User: The target is the lactose-specific phosphotransferase enzyme IIA component from Eubacteriales: MDYNTLAFSIIAEAGDAKSAAIEAARAALERDFAQAEACMEQCERSLSGAHQEQTDMLRAELSGNKQEVGLLMVHAQDHLSGAGLMRDMSGLIIELCKQIAKLEGEK

The starting nanobody is: QLQLVESGGGLVQAGGSMRLSCAASGSVADHIMGWHRQAPGKQRELVAAIWFGIIGYDDSVKGRFTISRDNTKNTVYLQMNSLKVEDTAVYYCARLADWISPVSYWGQGTQVTVSS

How does it sit?

Model: It lies along the target's helices. With each chain numbered sequentially, binder Ile32, Leu46, Ala49, Trp51 and Ile54 surround target Phe8. CDR3 reaches target Ile11, Ala12, Leu71 and His75, while framework Arg44 forms a salt bridge with target Asp16. All structures and outcomes here are computed predictions, not measurements.

User: In D58S+W99I, binder Asp58 grazes target Thr5, and Trp99 rests against target Leu71 and His75. Which binds more strongly, variant or parent?

Model: Neither; they are predicted to be equivalent, so the start remains the parent. Ser58 still grazes target Thr5, and Ile99 keeps the contact with target His75, suggesting the large ring is dispensable.

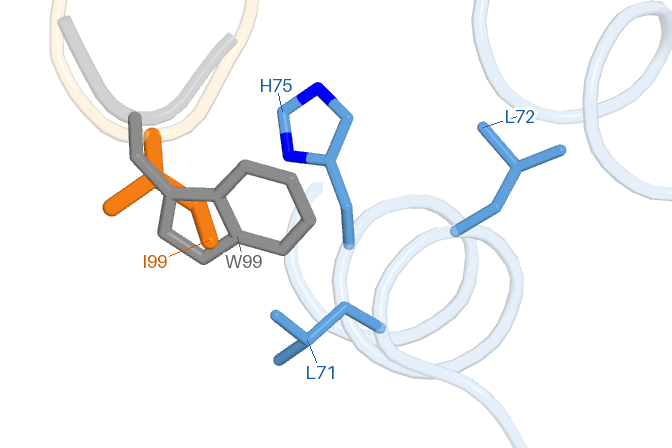
W99I is shown with the old side chain gray, the new one orange, and target Leu71, Leu72 and His75 blue. Only one of the repeated predictions is pictured each time, with dashes for its possible hydrogen bonds; the text follows the consensus of the predictions, so the two can differ.

User: What happens with A49L+L96I? Binder Ala49 lies against target Phe8, and Leu96 against target Ile11 and Ala12.

Model: Predicted binding falls sharply. No reliable bound arrangement emerges. Leucine may overfill alanine's space, but the two edits cannot be separated.

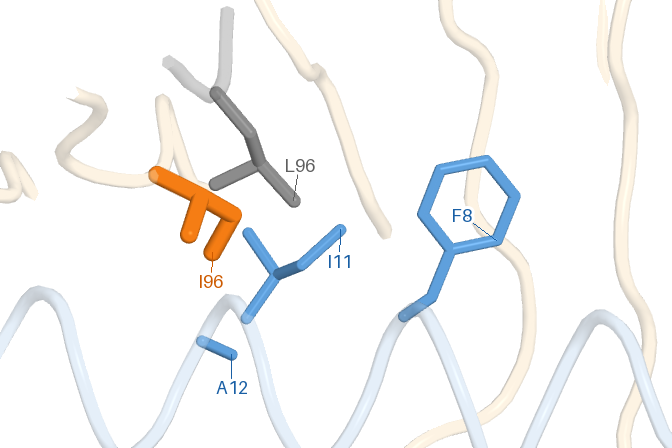
L96I is shown with target Phe8, Ile11 and Ala12.

User: V103R+S104N changes CDR3 residues with no lasting target contact. Is binding unaffected?

Model: No, it is predicted to rise, and this variant becomes the parent. Asn104 sits against target Gly15 and hydrogen-bonds to target Asp16 and the Ala12 backbone, while Arg103 only brushes the surface. Binder Ile32, Asp98 and Pro102 gain contacts, though His36 loses one. The new amide's bonds plausibly explain the gain, but neither edit is tested alone.

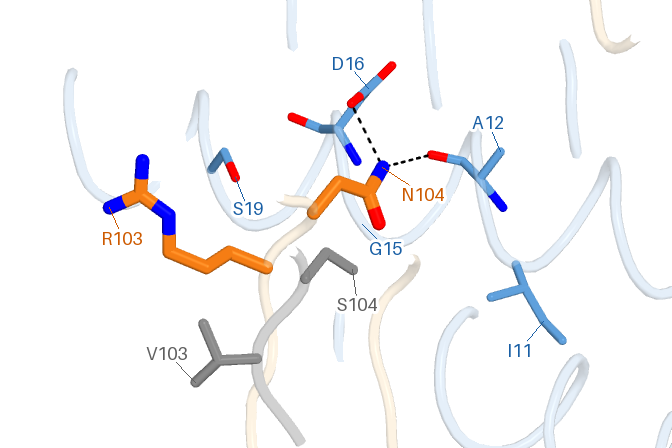
V103R+S104N is shown with target Ala12, Gly15, Asp16 and Ser19.

User: How does Y57N+P102L rank against this parent? Binder Tyr57 has a backbone hydrogen bond to target Thr5, and Pro102 leans on target Lys18.

Model: The predictions are level, so the parent stays. Asn57 preserves the bond, which needs no particular side chain, and Leu102 skims target Lys18 and Met86.

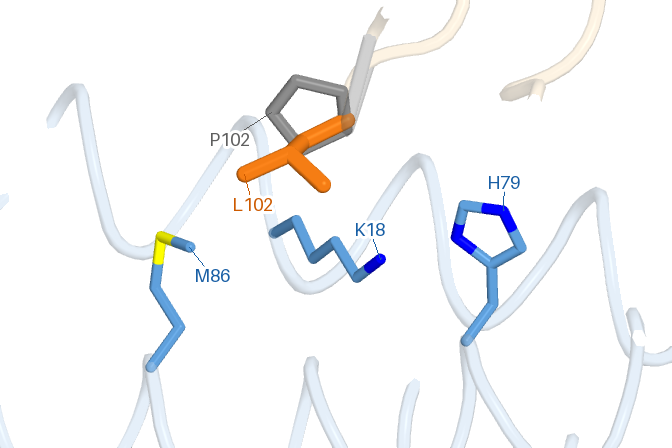
P102L is shown with target Lys18, His79 and Met86.

User: What does W99I+P102G do, replacing the residues against target His75 and Lys18?

Model: Binding is expected to stay put. Both replacements touch the target only lightly, so the original packing may contribute little.

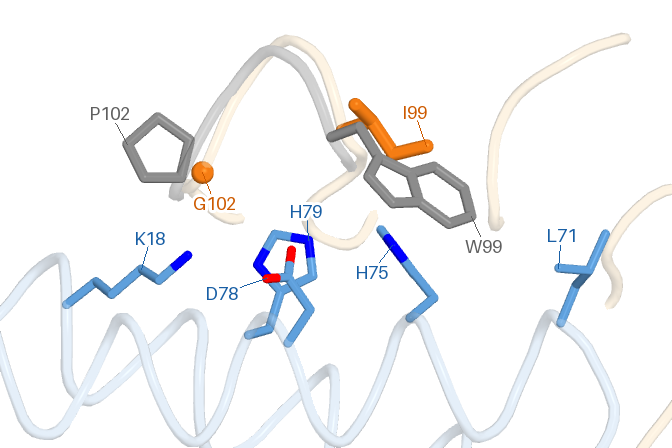
W99I+P102G is shown with target Lys18, His75 and His79.

User: Does A49Y+A97K leave binding unchanged? Binder Ala49 meets target Phe8, while Ala97 meets target His79 and bonds through its backbone to target His75.

Model: No, predicted binding drops steeply. The nanobody has no dependable placement. Either larger side chain might crowd a space suited to alanine.

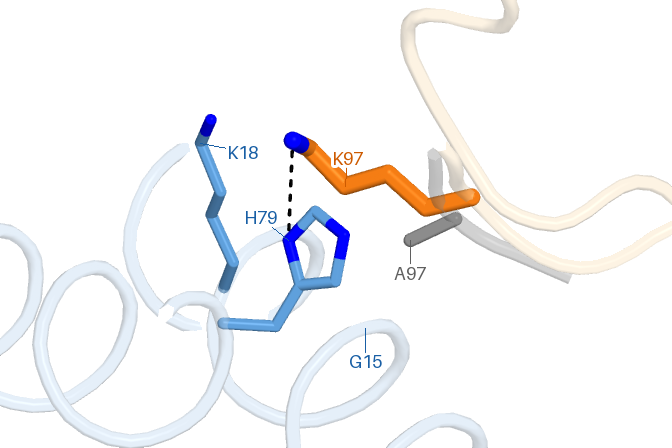
A97K is shown with target Gly15, Lys18 and His79.

User: A97G+W99E alters residues that both contact target His75, with binder Ala97 also against target His79. Is variant or parent stronger?

Model: They look equivalent in prediction. Gly97 makes a backbone hydrogen bond to target His79 as binder Asp98 loses its own, and Asn104 gains one to target Ser19. Glu99 lies near target Asp78, where repulsion may offset any gain.

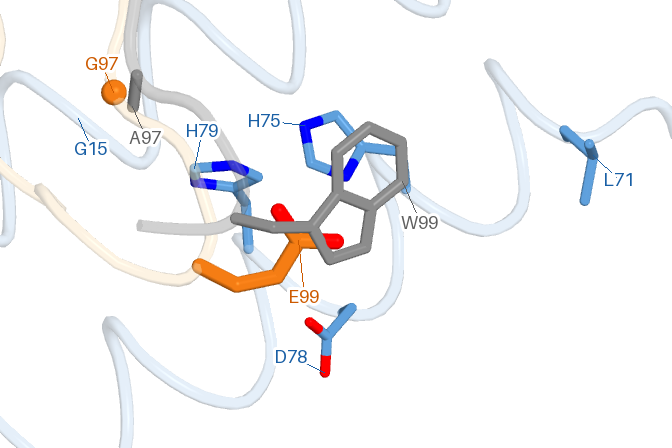
A97G+W99E is shown with target His75, Asp78 and His79.

User: What follows from L96F+P102G? Binder Leu96 covers target Ile11 and Ala12, and Pro102 meets target Lys18.

Model: Modelled binding holds steady. Phe96 covers the same patch, which seems to accept either hydrophobic side chain, while Gly102 makes only glancing contacts.

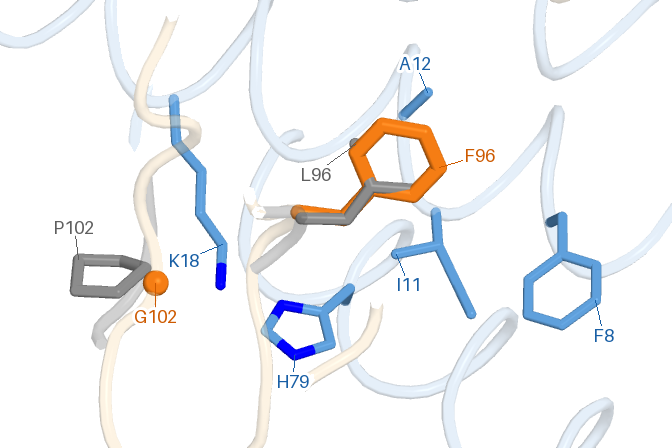
L96F+P102G is shown with target Ile11, Ala12 and Lys18.

User: Is G56A+S101N neutral? Binder Gly56 brushes target Thr5 and Phe8, and Ser101 brushes target His79.

Model: No, binding is predicted to drop. Ala56 presses against target Asn4, Thr5 and Phe8, Asn101 stays peripheral, and Pro102 loses its packing with target Lys18. The added methyl may nudge the binder out of position, though the contacts leave the cause open.

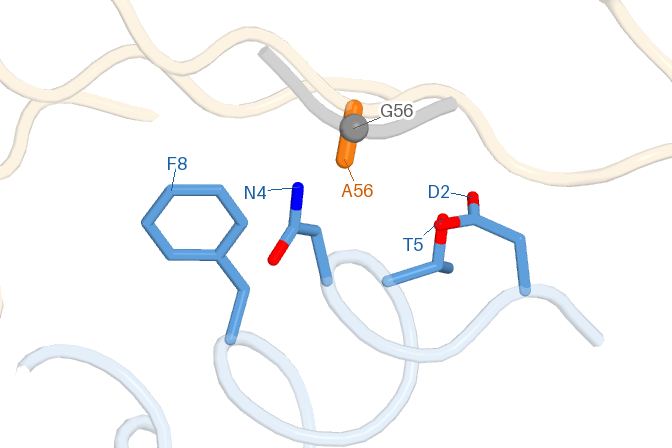
G56A is shown with target Asn4, Thr5 and Phe8.

User: How does I32L+A97S compare? Binder Ile32 touches target Phe8 and Ile11, and Ala97 touches target His75 and His79.

Model: The parent is predicted to bind more strongly. Both positions keep their partners, and Ser97 adds a hydrogen bond to target His79. Pro102 loses its packing with target Lys18, but other variants tolerate that, so the contacts do not explain the decline.

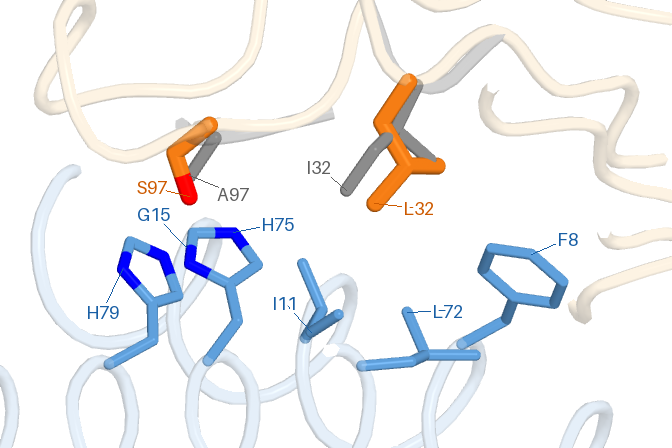
I32L+A97S is shown with target Phe8, Ile11, His75 and His79.

User: What happens with G56L+R103K? Binder Gly56 skims target Thr5 and Phe8, and Arg103 skims target Gly15 and Ser19.

Model: Computed binding goes far down. No trustworthy complex emerges. Since lysine preserves the charge, crowding by Leu56 is the likelier cause, though unproven.

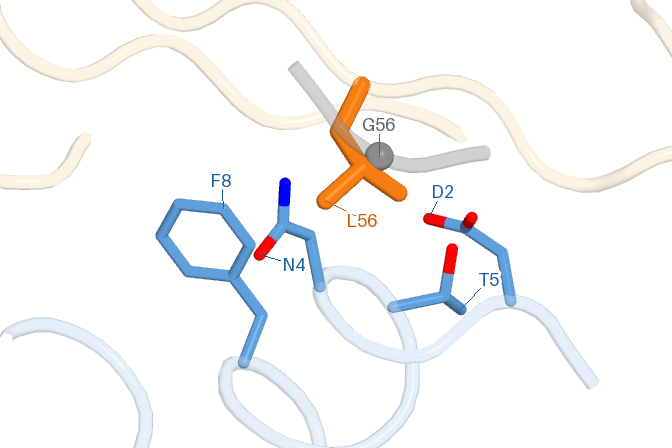
G56L is shown with target Asn4, Thr5 and Phe8.

User: Would I55V+P102D leave binding alone? Binder Ile55 grazes target Asn4 and Phe8, and Pro102 rests on target Lys18.

Model: Yes, the prediction is essentially unchanged. Val55 keeps the same light contacts. Asp102 forms no salt bridge with target Lys18, which may be why the complementary charge adds nothing evident.

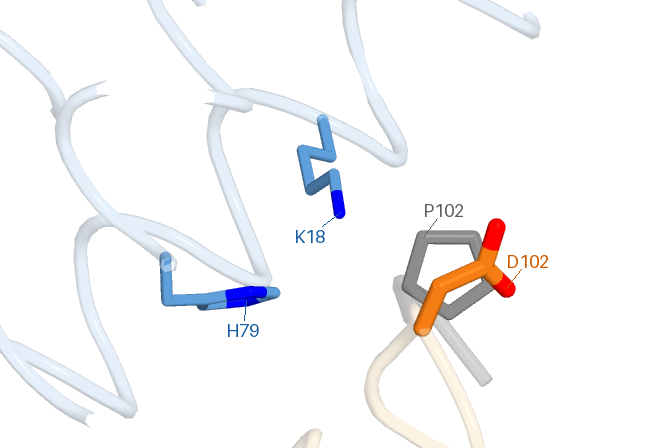
P102D is shown with target Lys18 and His79.

User: Rank D98E+N104G against the parent. Binder Asp98 bonds through its backbone to target His79, and Asn104 engages target Ala12, Gly15 and Asp16.

Model: The parent has the stronger predicted binding. Glu98 loses the backbone bond, and Gly104 has no stable contact. Binder Ile32 also loses target Ile11, and binder Trp106 its hydrogen bond to target Asp16. Removing the amide probably matters, although either edit could contribute.

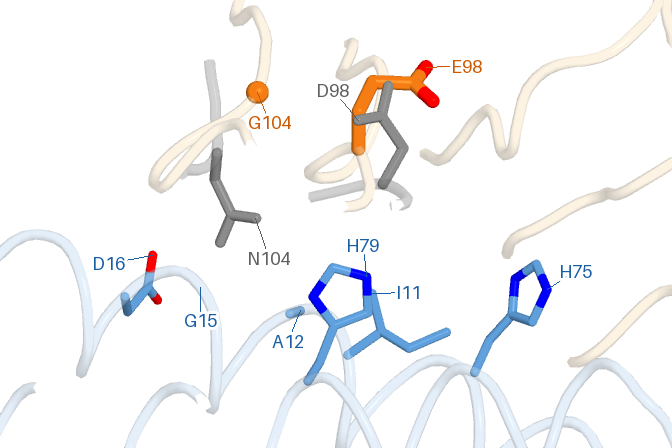
D98E+N104G is shown with target Ala12, Asp16 and His79.

User: What does D58T+W99L do? Binder Asp58 brushes target Met1 and Thr5, and Trp99 lies against target His75.

Model: Binding is expected to stay about the same. Both replacements retain those contacts, again suggesting that a smaller hydrophobic residue can stand in for tryptophan.

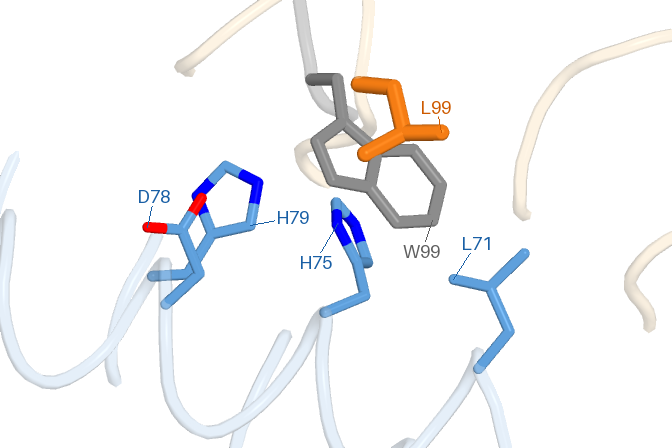
W99L is shown with target Leu71 and His75.

User: Is binding unaffected by P102N+R103N? Binder Pro102 meets target Lys18, and Arg103 grazes target Gly15 and Ser19.

Model: Yes, essentially, according to the prediction. Asn102 makes a backbone hydrogen bond to target Lys18, perhaps balancing the contacts lost at binder positions 32, 98 and 103.

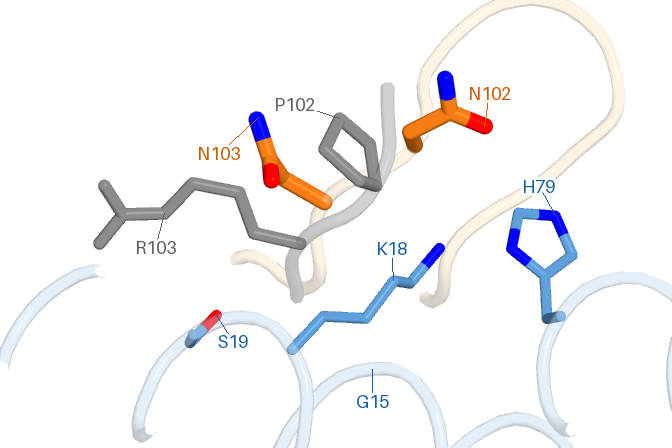
P102N+R103N is shown with target Gly15, Lys18 and Ser19.

User: Which is stronger, A49M+G56H or the parent? Binder Ala49 sits against target Phe8, and Gly56 brushes target Thr5 and Phe8.

Model: The parent, by a wide predicted margin. The variant finds no convincing fit. As with other bulky replacements at these positions, crowding near target Phe8 is a reasonable inference.

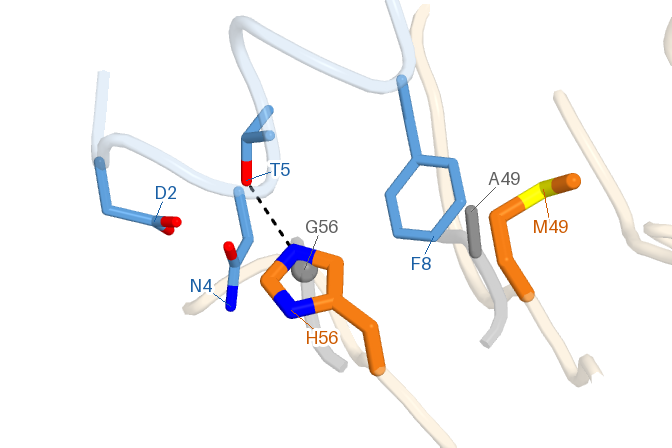
A49M+G56H is shown with target Asn4, Thr5 and Phe8.

User: What happens with W99E+P102G? Binder Trp99 rests on target His75, and Pro102 on target Lys18.

Model: Predicted binding rises greatly, making this the parent. Glu99 hydrogen-bonds to target His75, and Gly102 skims target Ala14, Gly15, Lys18 and His79. Binder Trp51 gains target His75, and Asn104 adds a backbone bond to target Ser19. The binder gives up the Arg44 salt bridge, Leu96's contact with target Ile11 and Ala97's bond to target His75.

Each edit appears in other pairings without a gain, so they may cooperate. Glycine's flexibility could let the glutamate reach target His75 while avoiding target Asp78.

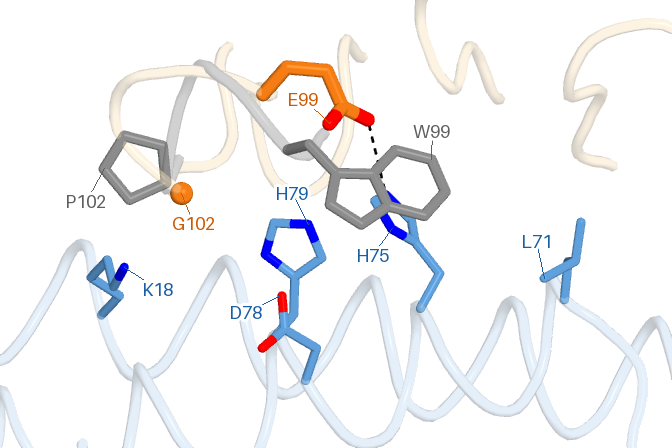
W99E+P102G is shown with target Lys18, His75, Asp78 and His79.

User: Which design is best overall?

Model: The one carrying W99E+P102G+V103R+S104N, predicted to bind far better than the start: QLQLVESGGGLVQAGGSMRLSCAASGSVADHIMGWHRQAPGKQRELVAAIWFGIIGYDDSVKGRFTISRDNTKNTVYLQMNSLKVEDTAVYYCARLADEISGRNYWGQGTQVTVSS

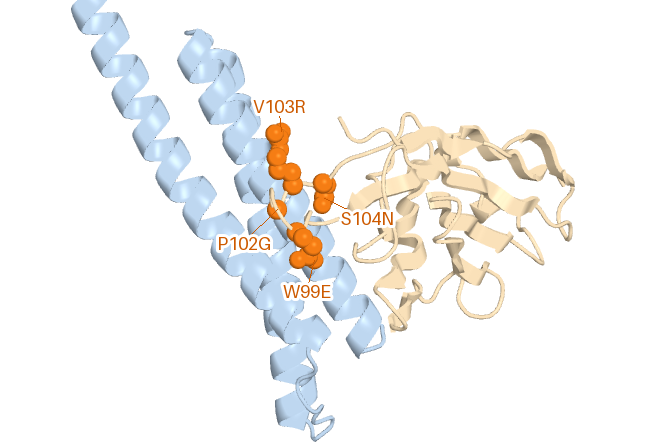
The final complex shows the target in pale blue and the binder in pale orange, with side chains that differ from the start as orange spheres.

User: What does this target want from a binder?

Model: The predictions favor a hydrophobic cradle for target Phe8, built from binder Ile32, Leu46, Ala49, Trp51 and Ile54, with leucine or phenylalanine at 96 over target Ala12. They also favor precisely placed polar groups in CDR3: Asn104 at target Ala12 and Asp16, and Glu99, paired with Gly102, at target His75. In the final design, binder Arg103 forms a salt bridge with target Glu23, though it also lies near the like charge of target Arg26.

Binder positions 55, 57 and 58 tolerate the replacements tried. On the evidence of paired edits, keep Ala49, Gly56 and probably Ala97 small, and avoid treating an extra contact as a gain in itself.